The target is an output domain-containing protein from Nitrosopumilus, a genus of archaea, and the sequence used here may be one domain of it. The binder is a 93-residue minibinder. Every structure here is computed, and better or worse means a predicted interface score, not a measured affinity; whether any of these designs really binds is unknown.

Target sequence: MSEEYRDKVIDAVIDTLRSILGEVTVQALEVFMKMNGTSLYSIYDEPDRVTNLLYVLFKSSARFLDDEIVKEVCLRLGHEYNCKVSLNDIINSIKYKQ

Starting binder: RRKARRLLRRLKRDARAHEQNFTEIILRLIEALKELAKEEEEEDEDSEEVEEEEELLENLIKALKENFKKGQKAFNKLMDRLEEKYGDDFDDQ

Backbone model:
């Protein structure tokens, strides 16, 4: 899989979270992820694990974050935004060309 | 003019919904960090690594609470100023 897509997706995730939540909150979230055995920076390699932690942690508000990240990923990759597609779905689509 | 009022009402509603999601996210993260800190304390209190992790978690919790309070106050001030200036357009009854 292209390194270009991997970095663009990770950057979109991190930049969006920083924009919405602020740097301190993103740092705290990364600490939480690390203590649960993963990282926000692993979102492309293990999207189901990272997104599952977001949903377990934030419940309905995780969907808000998911939607905003998908919008940014679509924007940076030149894809049309589909509000029915989750972050996990779009990353897997990119990786497996679905 | 009527179009501008509808846009302002939508922006107000969207801003409040965003603030509600932000609030839930921060409070849940604080509680999750508190739970992690409590689990660390209970498992191995004599380890220097455990003590360092507990201190990190406590400092992050404090920073989150401080930033949340500042942001909440700033948001409320902004909404109050918008209400004061455009009150009739913002009070959707």
């Amino acid at each position: 899989m292209s390194e270009e897509y991997r970095d663009k997706v990770i950057d979109a995730v991190i930049d969006t979270l920083r924009s919405i939540l602020g740097e301190v909150t993103v740092q705290a979230l990364e600490v939480f992820m690390k203590m649960n055995g993963t990282s926000l920076y692993s979102i492309y390699d293990e999207p189901d694990r990272v997104t599952n932690l977001l949903y377990v942690l934030f419940k309905s508000s995780a969907r808000f974050l998911d939607d905003e990240i998908v919008k940014e990923v679509c924007l940076r990759l030149g894809h049309e935004y589909n509000c029915k597609v989750s972050l996990n779905d779009i990353i897997n689509s990119i990786k497996y060309k679905q | 003019r009527r179009k501008a009022r509808r846009l302002l009402r939508r922006l107000k509603r969207d801003a409040r919904a965003h603030e509600q999601n932000f609030t839930e996210i921060i409070l849940r993260l604080i509680e999750a960090l508190k739970e992690l800190a409590k689990e660390e304390e209970e498992e191995d209190e004599d380890s220097e690594e455990v003590e360092e992790e507990e201190e990190l978690l406590e400092n992050l919790i404090k920073a989150l609470k401080e930033n949340f309070k500042k942001g909440q106050k700033a948001f409320n001030k902004l909404m109050d100023r918008l209400e004061e200036k455009y009150g009739d357009d913002f009070d959707d009854q």

The starting binder lays two helices against a mostly greasy, helical face of the target. On binder helix 1, His18 and Asn21 sit against target Phe64, and Asn21 also hydrogen-bonds to target Ser61. Phe22 covers target Leu21, and Glu24 rests on target Ser61. Ile25 reaches into a pocket formed by target Leu21, Phe58, Ser61 and Leu65, while its neighbor Ile26 meets only target Thr25. Arg28 lies over target Phe58 and Lys59. Leu29 contacts target Ala28, Leu29 and Phe58. Further along, Ala32 and Leu36 meet target Phe32, and Leu36 and Glu40 touch target Met35. Binder helix 2 adds Glu53 and Leu57 against target Met35, Leu56 against target Val31, Leu60 against target Ala28 and Val31, and Leu64 against target Val24, Thr25 and Ala28. This design is the first parent.

Mutant 1 makes three neighboring changes on helix 1: glutamate 24 to alanine, isoleucine 25 to valine and isoleucine 26 to leucine. The triple variant is a drop; it is predicted to bind the target far worse than the parent. In the parent, Glu24 touches target Ser61, Ile25 fills the pocket around target Phe58, and Ile26 meets target Thr25. The model can't place the mutant reliably, so no new contacts can be read. Valine is smaller than isoleucine and may underfill the pocket, but the three changes are not separated here. The parent stays.

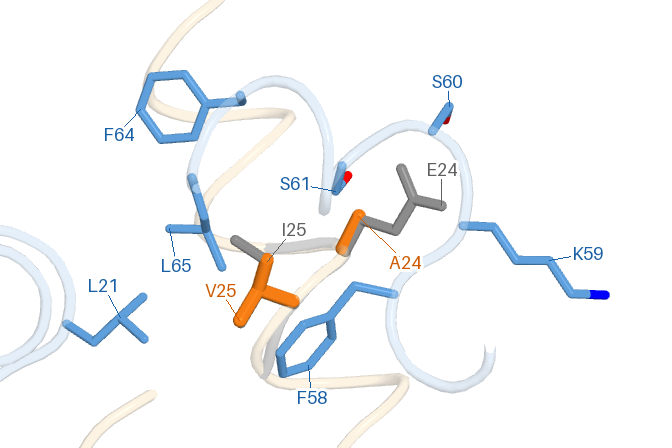
Close-up of isoleucine 25 to valine and glutamate 24 to alanine, with old side chains gray, new ones orange and target residues blue, among them Leu21, Phe58, Ser61 and Leu65. Throughout, dashed lines are the polar contacts of just the one model drawn; the text counts only contacts that most of the models share.

Mutant 2 carries one change, isoleucine 26 to serine. The modelled interaction of this variant keeps about the strength of the parent's. Ile26 touches target Thr25; Ser26 makes no lasting contact with the target, and binder Glu53 also loses its touch on target Met35. Serine is small and polar, so the result suggests that a greasy side chain at 26 earns little. The change is not carried forward.

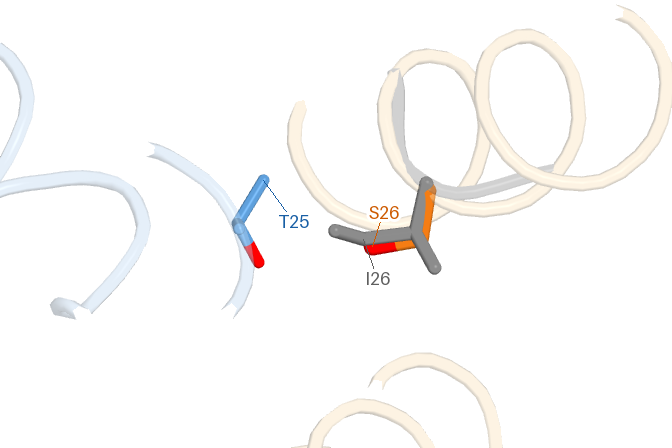
Close-up of isoleucine 26 to serine, with target Thr25 drawn.

Mutant 3 pairs leucine 29 to alanine on helix 1 with glutamate 53 to lysine on helix 2. Following these two changes, predicted binding to the target is greatly reduced. Leu29 sits in the middle of the interface against target Ala28, Leu29 and Phe58, while Glu53 touches target Met35. The mutant has no trustworthy pose to compare. Alanine gives up most of leucine's greasy bulk, which is a likely reason for the loss, although the charge reversal at 53 can't be ruled out. The parent stays.

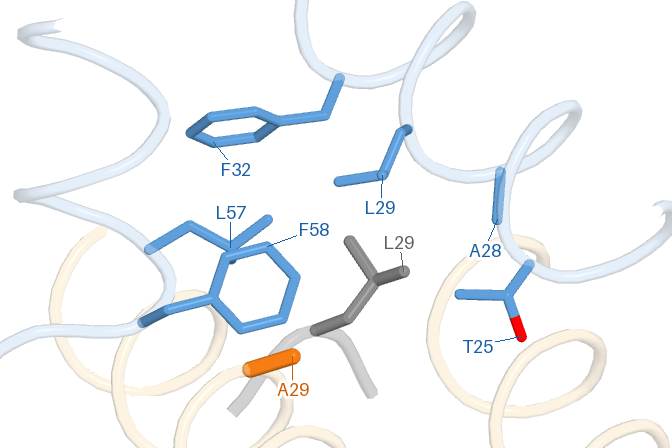
Close-up of leucine 29 to alanine, with target Ala28, Leu29, Phe32 and Phe58 among the residues drawn.

Mutant 4 changes only glutamate 54 to lysine, near the start of helix 2. Predicted binding to the target, given this change, rises. The contacts don't explain it: neither Glu54 nor Lys54 meets the target, and Glu53 beside it even loses its contact with target Met35. Position 54 lies in a run of glutamates, so one positive charge may ease repulsion within the binder itself. Lys54 is carried forward, and this mutant becomes the parent.

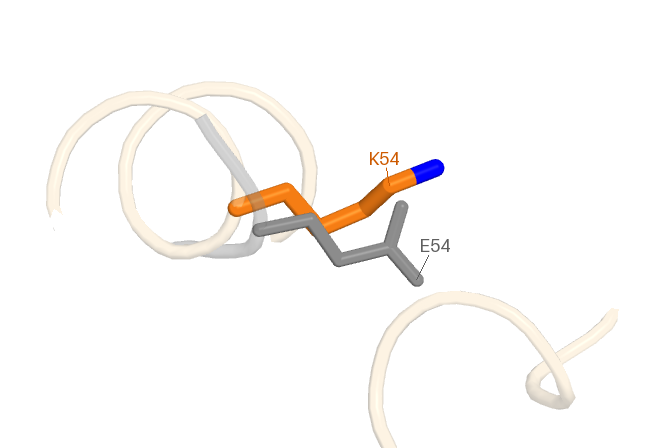
Close-up of glutamate 54 to lysine, where no target residue is close enough to be drawn.

Mutant 5 changes leucine 29 to methionine and alanine 32 to glutamine, both on helix 1. Swapping in this pair is expected to leave the binder a far weaker binder of the target. Leu29 again starts on target Ala28, Leu29 and Phe58, and Ala32 sits against target Phe32. No dependable pose comes back for the mutant. Glutamine brings a longer, polar side chain to a spot where a small one faces an aromatic ring, which may be part of the trouble; methionine's share is unknown. The parent stays.

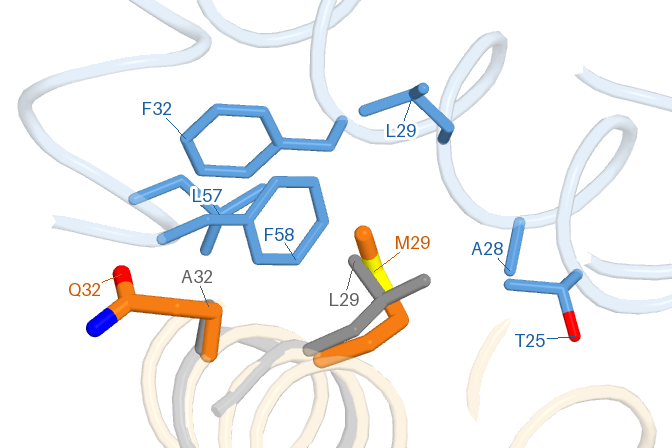
Close-up of leucine 29 to methionine and alanine 32 to glutamine, with target Ala28, Leu29, Phe32 and Phe58 among the residues drawn.

Mutant 6 changes asparagine 21 to histidine and glutamate 40 to leucine, toward opposite ends of the helix 1 contact surface. What the pair produces, where the target is concerned, is tighter predicted binding. His21 does what Asn21 did, hydrogen-bonding to target Ser61 and resting on target Ser61 and Phe64. At the other end, Glu40 makes only marginal contact with target Met35, whereas Leu40 settles firmly against it. A greasy side chain suits methionine better than a charged one, so Leu40 plausibly helps, but the pair is not split. Both changes are carried into the new parent.

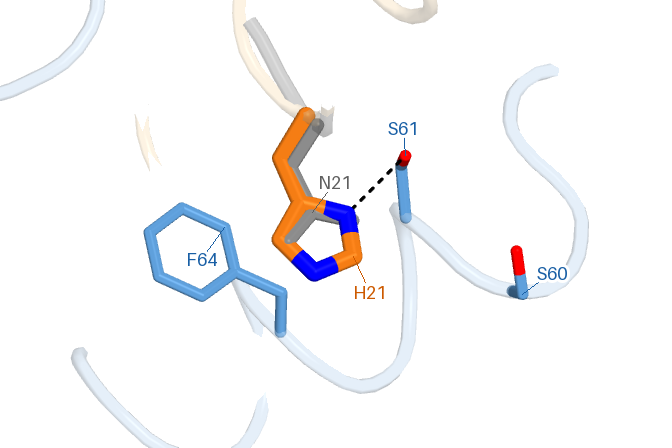
Close-up of asparagine 21 to histidine, with target Ser60, Ser61 and Phe64 drawn.

Mutant 7 changes arginine 6 to glutamate, phenylalanine 22 to alanine and asparagine 67 to glutamate. The triple variant is no gain and no loss; its predicted binding is about that of the parent. Position 6 is clear of the target either way. Phe22 covers target Leu21, while Ala22 only grazes target Ile20 and Leu21. On helix 2, Asn67 hydrogen-bonds to target Thr25, and Glu67 instead lies against target Val24. Elsewhere, binder Leu29 gains target Phe32, Glu24 loses a hydrogen bond to target Ser61, and Ile26 loses target Thr25. Gains and losses may cancel, but the contacts don't settle it. None of the three changes is kept.

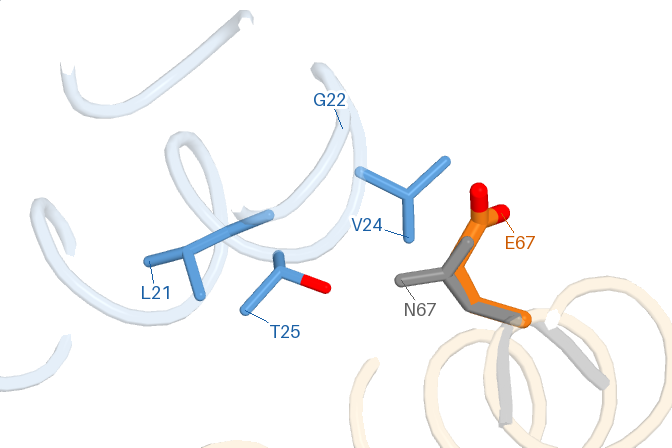
Close-up of asparagine 67 to glutamate, with target Leu21, Val24 and Thr25 among the residues drawn.

Mutant 8 changes isoleucine 26 to valine and leucine 29 to arginine. The modelled interaction of this pair loses a great deal of strength against the parent. Ile26 has its lone contact with target Thr25, and Leu29 its greasy one with target Ala28, Leu29 and Phe58. The mutant's pose is too uncertain to read. Position 26 tolerates serine in mutant 2, so suspicion falls on Arg29, which puts a positive charge among hydrophobic target side chains. The parent stays.

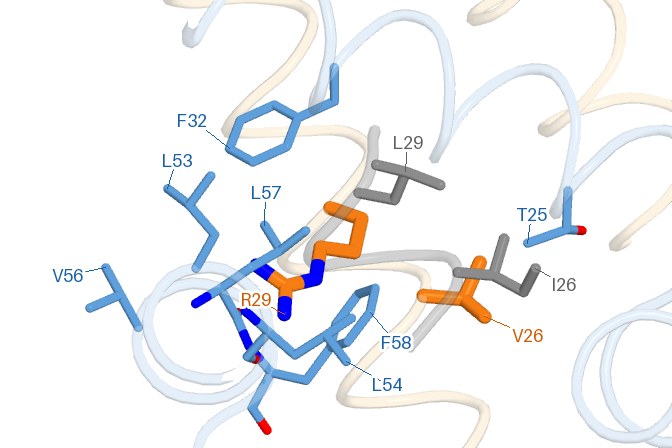
Close-up of leucine 29 to arginine and isoleucine 26 to valine, laid onto the earlier design's pose, with target Thr25, Phe32, Leu57 and Phe58 among the residues drawn.

Mutant 9 changes alanine 32 to leucine and leucine 33 to tyrosine. Following this pair, predicted binding to the target is greatly reduced. The new contacts look attractive at first: Leu32 stays on target Phe32, and Tyr33, where leucine made only marginal contact, reaches target Ala28 and Val31 and hydrogen-bonds through its side chain to the backbone of target Ala28 and Phe32. But binder Leu29 loses target Ala28 and Leu29, and Arg28 loses target Lys59. The added bulk probably disturbs the neighboring fit, though which change does so is open. The parent stays.

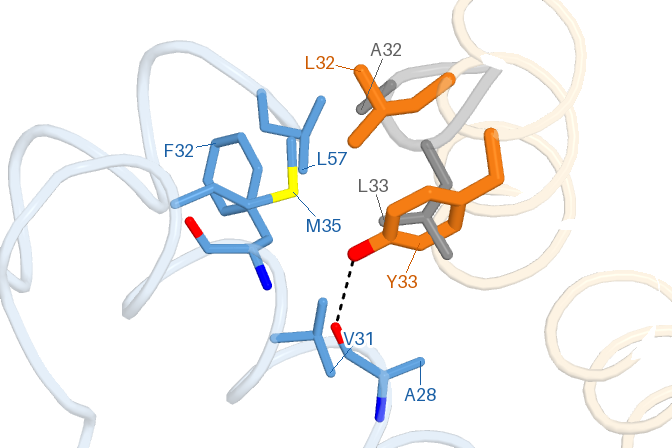
Close-up of leucine 33 to tyrosine and alanine 32 to leucine, with target Ala28, Val31, Phe32 and Met35 among the residues drawn.

Mutant 10 tests isoleucine 25 to alanine alone. Predicted binding to the target, given this change, drops. Ile25 touches target Leu21, Phe58, Ser61 and Leu65; Ala25 keeps only target Phe58. Binder Leu29 picks up target Phe32 and Leu64 picks up target Val24, yet these don't make up the difference. Alanine is simply too small to fill the space, which is the likely reason. The parent stays.

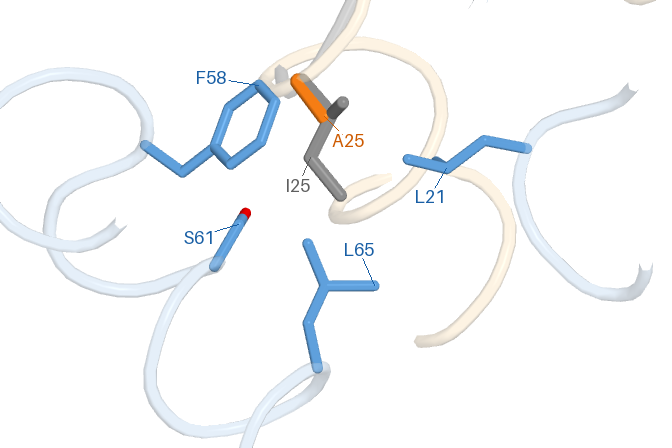
Close-up of isoleucine 25 to alanine, with target Leu21, Phe58, Ser61 and Leu65 drawn.

Mutant 11 changes histidine 18 to arginine, glutamate 39 to lysine and asparagine 67 to glutamate. Swapping in these three is predicted to leave the binder a stronger binder of the target. Arg18 keeps His18's contact with target Phe64 and adds a salt bridge to target Glu68. Lys39, like Glu39, is away from the target. Glu67 trades the hydrogen bond to target Thr25 for contact with target Val24, and Ile26 loses target Thr25. The opposite charges of Arg18 and target Glu68 offer the plainest reason, but no single change is isolated. All three go into the new parent.

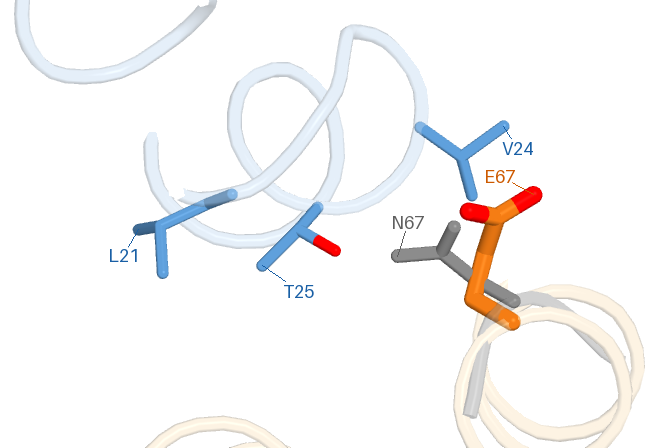
Close-up of asparagine 67 to glutamate, with target Leu21, Val24 and Thr25 drawn.

Mutant 12 changes histidine 21 to tyrosine and arginine 28 to isoleucine. What the pair produces, where the target is concerned, is weaker predicted binding. Tyr21 still rests on target Ser61 and Phe64 but no longer hydrogen-bonds to Ser61. Ile28 holds target Phe58 and gains target Leu57, while the contact Arg28 had with target Lys59 goes. The missing hydrogen bond may account for the loss, with the share of position 28 unresolved. The parent stays.

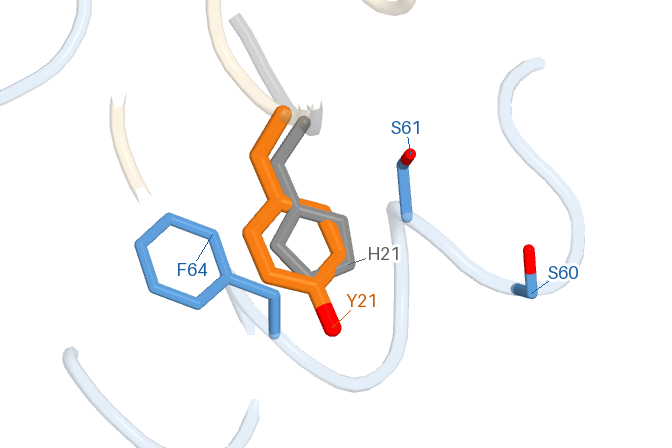
Close-up of histidine 21 to tyrosine, with target Ser60, Ser61 and Phe64 drawn.

Mutant 13 changes glutamate 24 to aspartate on helix 1 and aspartate 80 to alanine on helix 2. The double variant is neither gain nor loss, with predicted binding about level with the parent. Glu24 hydrogen-bonds to target Ser61, and the shorter Asp24 does the same. Position 80 has no target contact before or after. Both acids can serve the serine, which fits the flat result. Neither change is carried forward.

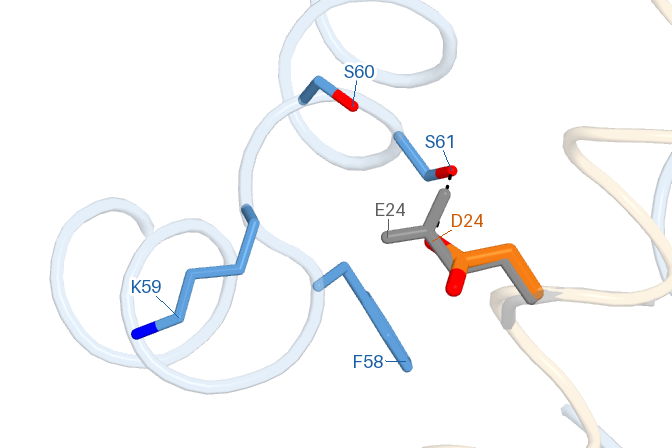
Close-up of glutamate 24 to aspartate, with target Phe58, Lys59, Ser60 and Ser61 drawn.

Mutant 14 combines isoleucine 25 to alanine with alanine 32 to phenylalanine. The modelled interaction of this pair loses far more than a little strength against the parent; the drop is large. Ala25 again keeps only target Phe58. Phe32 of the binder spreads over target Val31, Phe32 and Met35, and binder Leu29 shifts onto target Thr25, Leu57 and Phe58. In exchange, Leu36 loses target Phe32, Leu56 loses target Val31 and Leu57 loses target Met35. The large ring seems to take space that the leucines were using, on top of the underfilled pocket at 25. The parent stays.

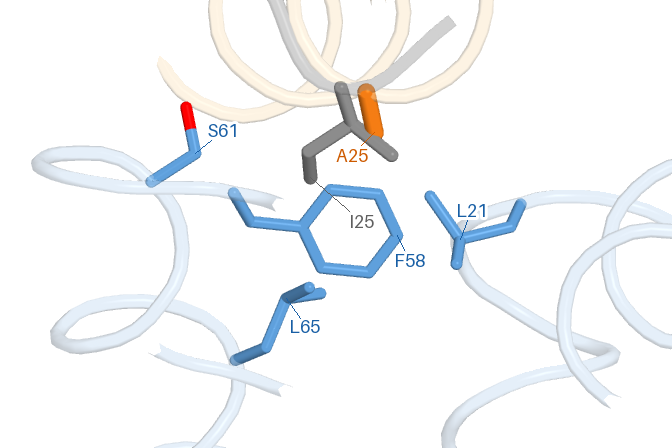
Close-up of isoleucine 25 to alanine, with target Leu21, Phe58, Ser61 and Leu65 drawn.

Mutant 15 changes glutamate 24 to valine and arginine 28 to alanine. Following the pair, predicted binding to the target is essentially unaltered. Val24 touches target Ser61 without the hydrogen bond that Glu24 makes, and Ala28 keeps target Phe58 but gives up target Lys59. Both polar contacts seem to be worth little here, unless one change hides the cost of the other. Neither is carried forward.

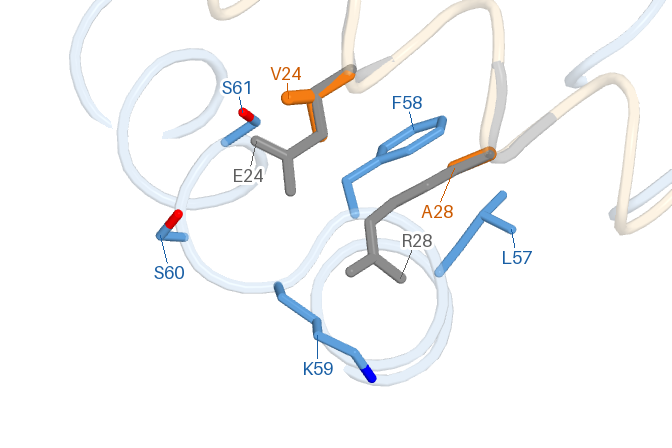
Close-up of arginine 28 to alanine and glutamate 24 to valine, with target Phe58, Lys59 and Ser61 among the residues drawn.

Mutant 16 changes arginine 18 to tyrosine and leucine 33 to glutamate. Predicted binding to the target, given these two changes, drops steeply. Arg18 rests on target Phe64 and pairs with target Glu68; Leu33 lies at the margin of target Ala28 and Phe32. The mutant gives no pose worth reading. Tyrosine has no positive charge to offer Glu68, and glutamate puts a negative one beside greasy residues, so either could contribute. The parent stays.

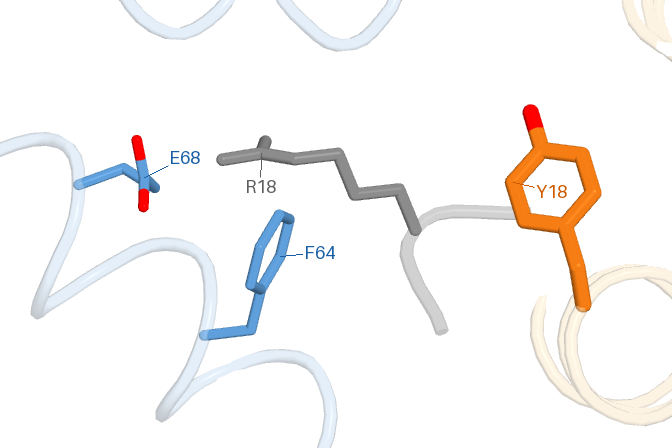
Close-up of arginine 18 to tyrosine, laid onto the earlier design's pose, with target Phe64 and Glu68 drawn.

Mutant 17 changes alanine 17 to glutamate, phenylalanine 22 to alanine and alanine 32 to phenylalanine. Swapping in all three is expected to leave the binder a weaker binder of the target. Position 17 is clear of the target throughout, and Ala22 only grazes target Ile20 and Leu21. Phe32 again covers target Val31, Phe32 and Met35. Binder Leu29 gains target Leu57 and Phe58, and Ile26 gains target Thr25, but Leu36 loses target Phe32, Leu56 loses target Val31, and Glu24 loses its hydrogen bond to target Ser61. Crowding by the ring at 32 is again a plausible cause, not an isolated one. The parent stays.

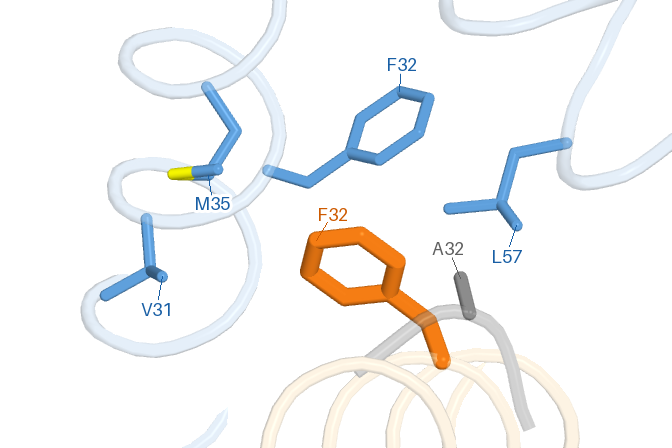
Close-up of alanine 32 to phenylalanine, with target Val31, Phe32, Met35 and Leu57 drawn.

Mutant 18 changes glutamine 20 to lysine. What it produces, where the target is concerned, is practically unaltered predicted binding. Neither side chain meets the target, so a new positive charge here finds nothing to act on. The change is not kept.

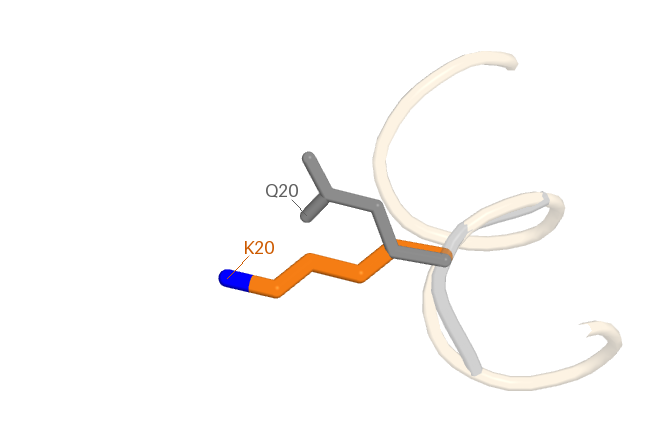
Close-up of glutamine 20 to lysine, where no target residue is close enough to be drawn.

Mutant 19 changes arginine 2 to leucine, near the start of helix 1. The variant is no gain and no loss, with predicted binding about equal to the parent's. Position 2 is away from the target with either residue, which fits the result. The change is not kept.

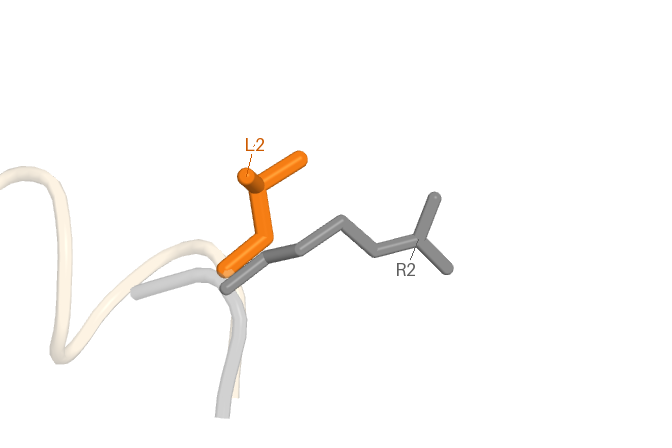
Close-up of arginine 2 to leucine, where no target residue is close enough to be drawn.

The best design is therefore the parent set by mutant 11. It carries Arg18, His21, Lys39, Leu40, Lys54 and Glu67, and it is predicted to bind far better than the starting binder, with a confidently modelled interface.

Final binder: RRKARRLLRRLKRDARAREQHFTEIILRLIEALKELAKKLEEEDEDSEEVEEEKELLENLIKALKEEFKKGQKAFNKLMDRLEEKYGDDFDDQ

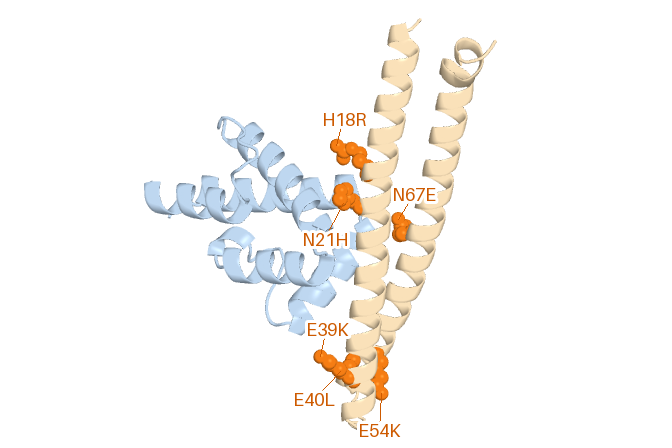
The whole final complex, target pale blue and binder pale orange, with the side chains that differ from the start as orange spheres.

What the predictions favor for this target is a greasy core with polar contacts at one end. Isoleucine at 25 is the best-supported requirement: alanine alone weakens it, and valine appears in a losing triple. Leucine at 29 looks just as important, since alanine, methionine and arginine all accompany large losses, though always beside another change. Position 32 favors small alanine; glutamine, leucine and phenylalanine all appear in losing mutants, again never alone. Leucine at 33 is also best left, as tyrosine and glutamate both come with large drops.

Toward target Ser61, Phe64 and Glu68, the predictions favor a hydrogen-bonding side chain at 21 and a positive one at 18. Toward target Met35, they favor a greasy residue at 40. These three rest on combined changes. Leucines 56, 57, 60 and 64 line helix 2 but are never varied, so their importance is inferred from contacts alone.

Position 26 accepts serine, and 24 accepts aspartate or valine in neutral pairs, so these are looser spots. Lysine at 54 helps without touching the target, a reminder that charge balance within the binder may matter too. Above all, avoid charge or extra bulk in the middle of helix 1: new contacts there can cost more than they bring.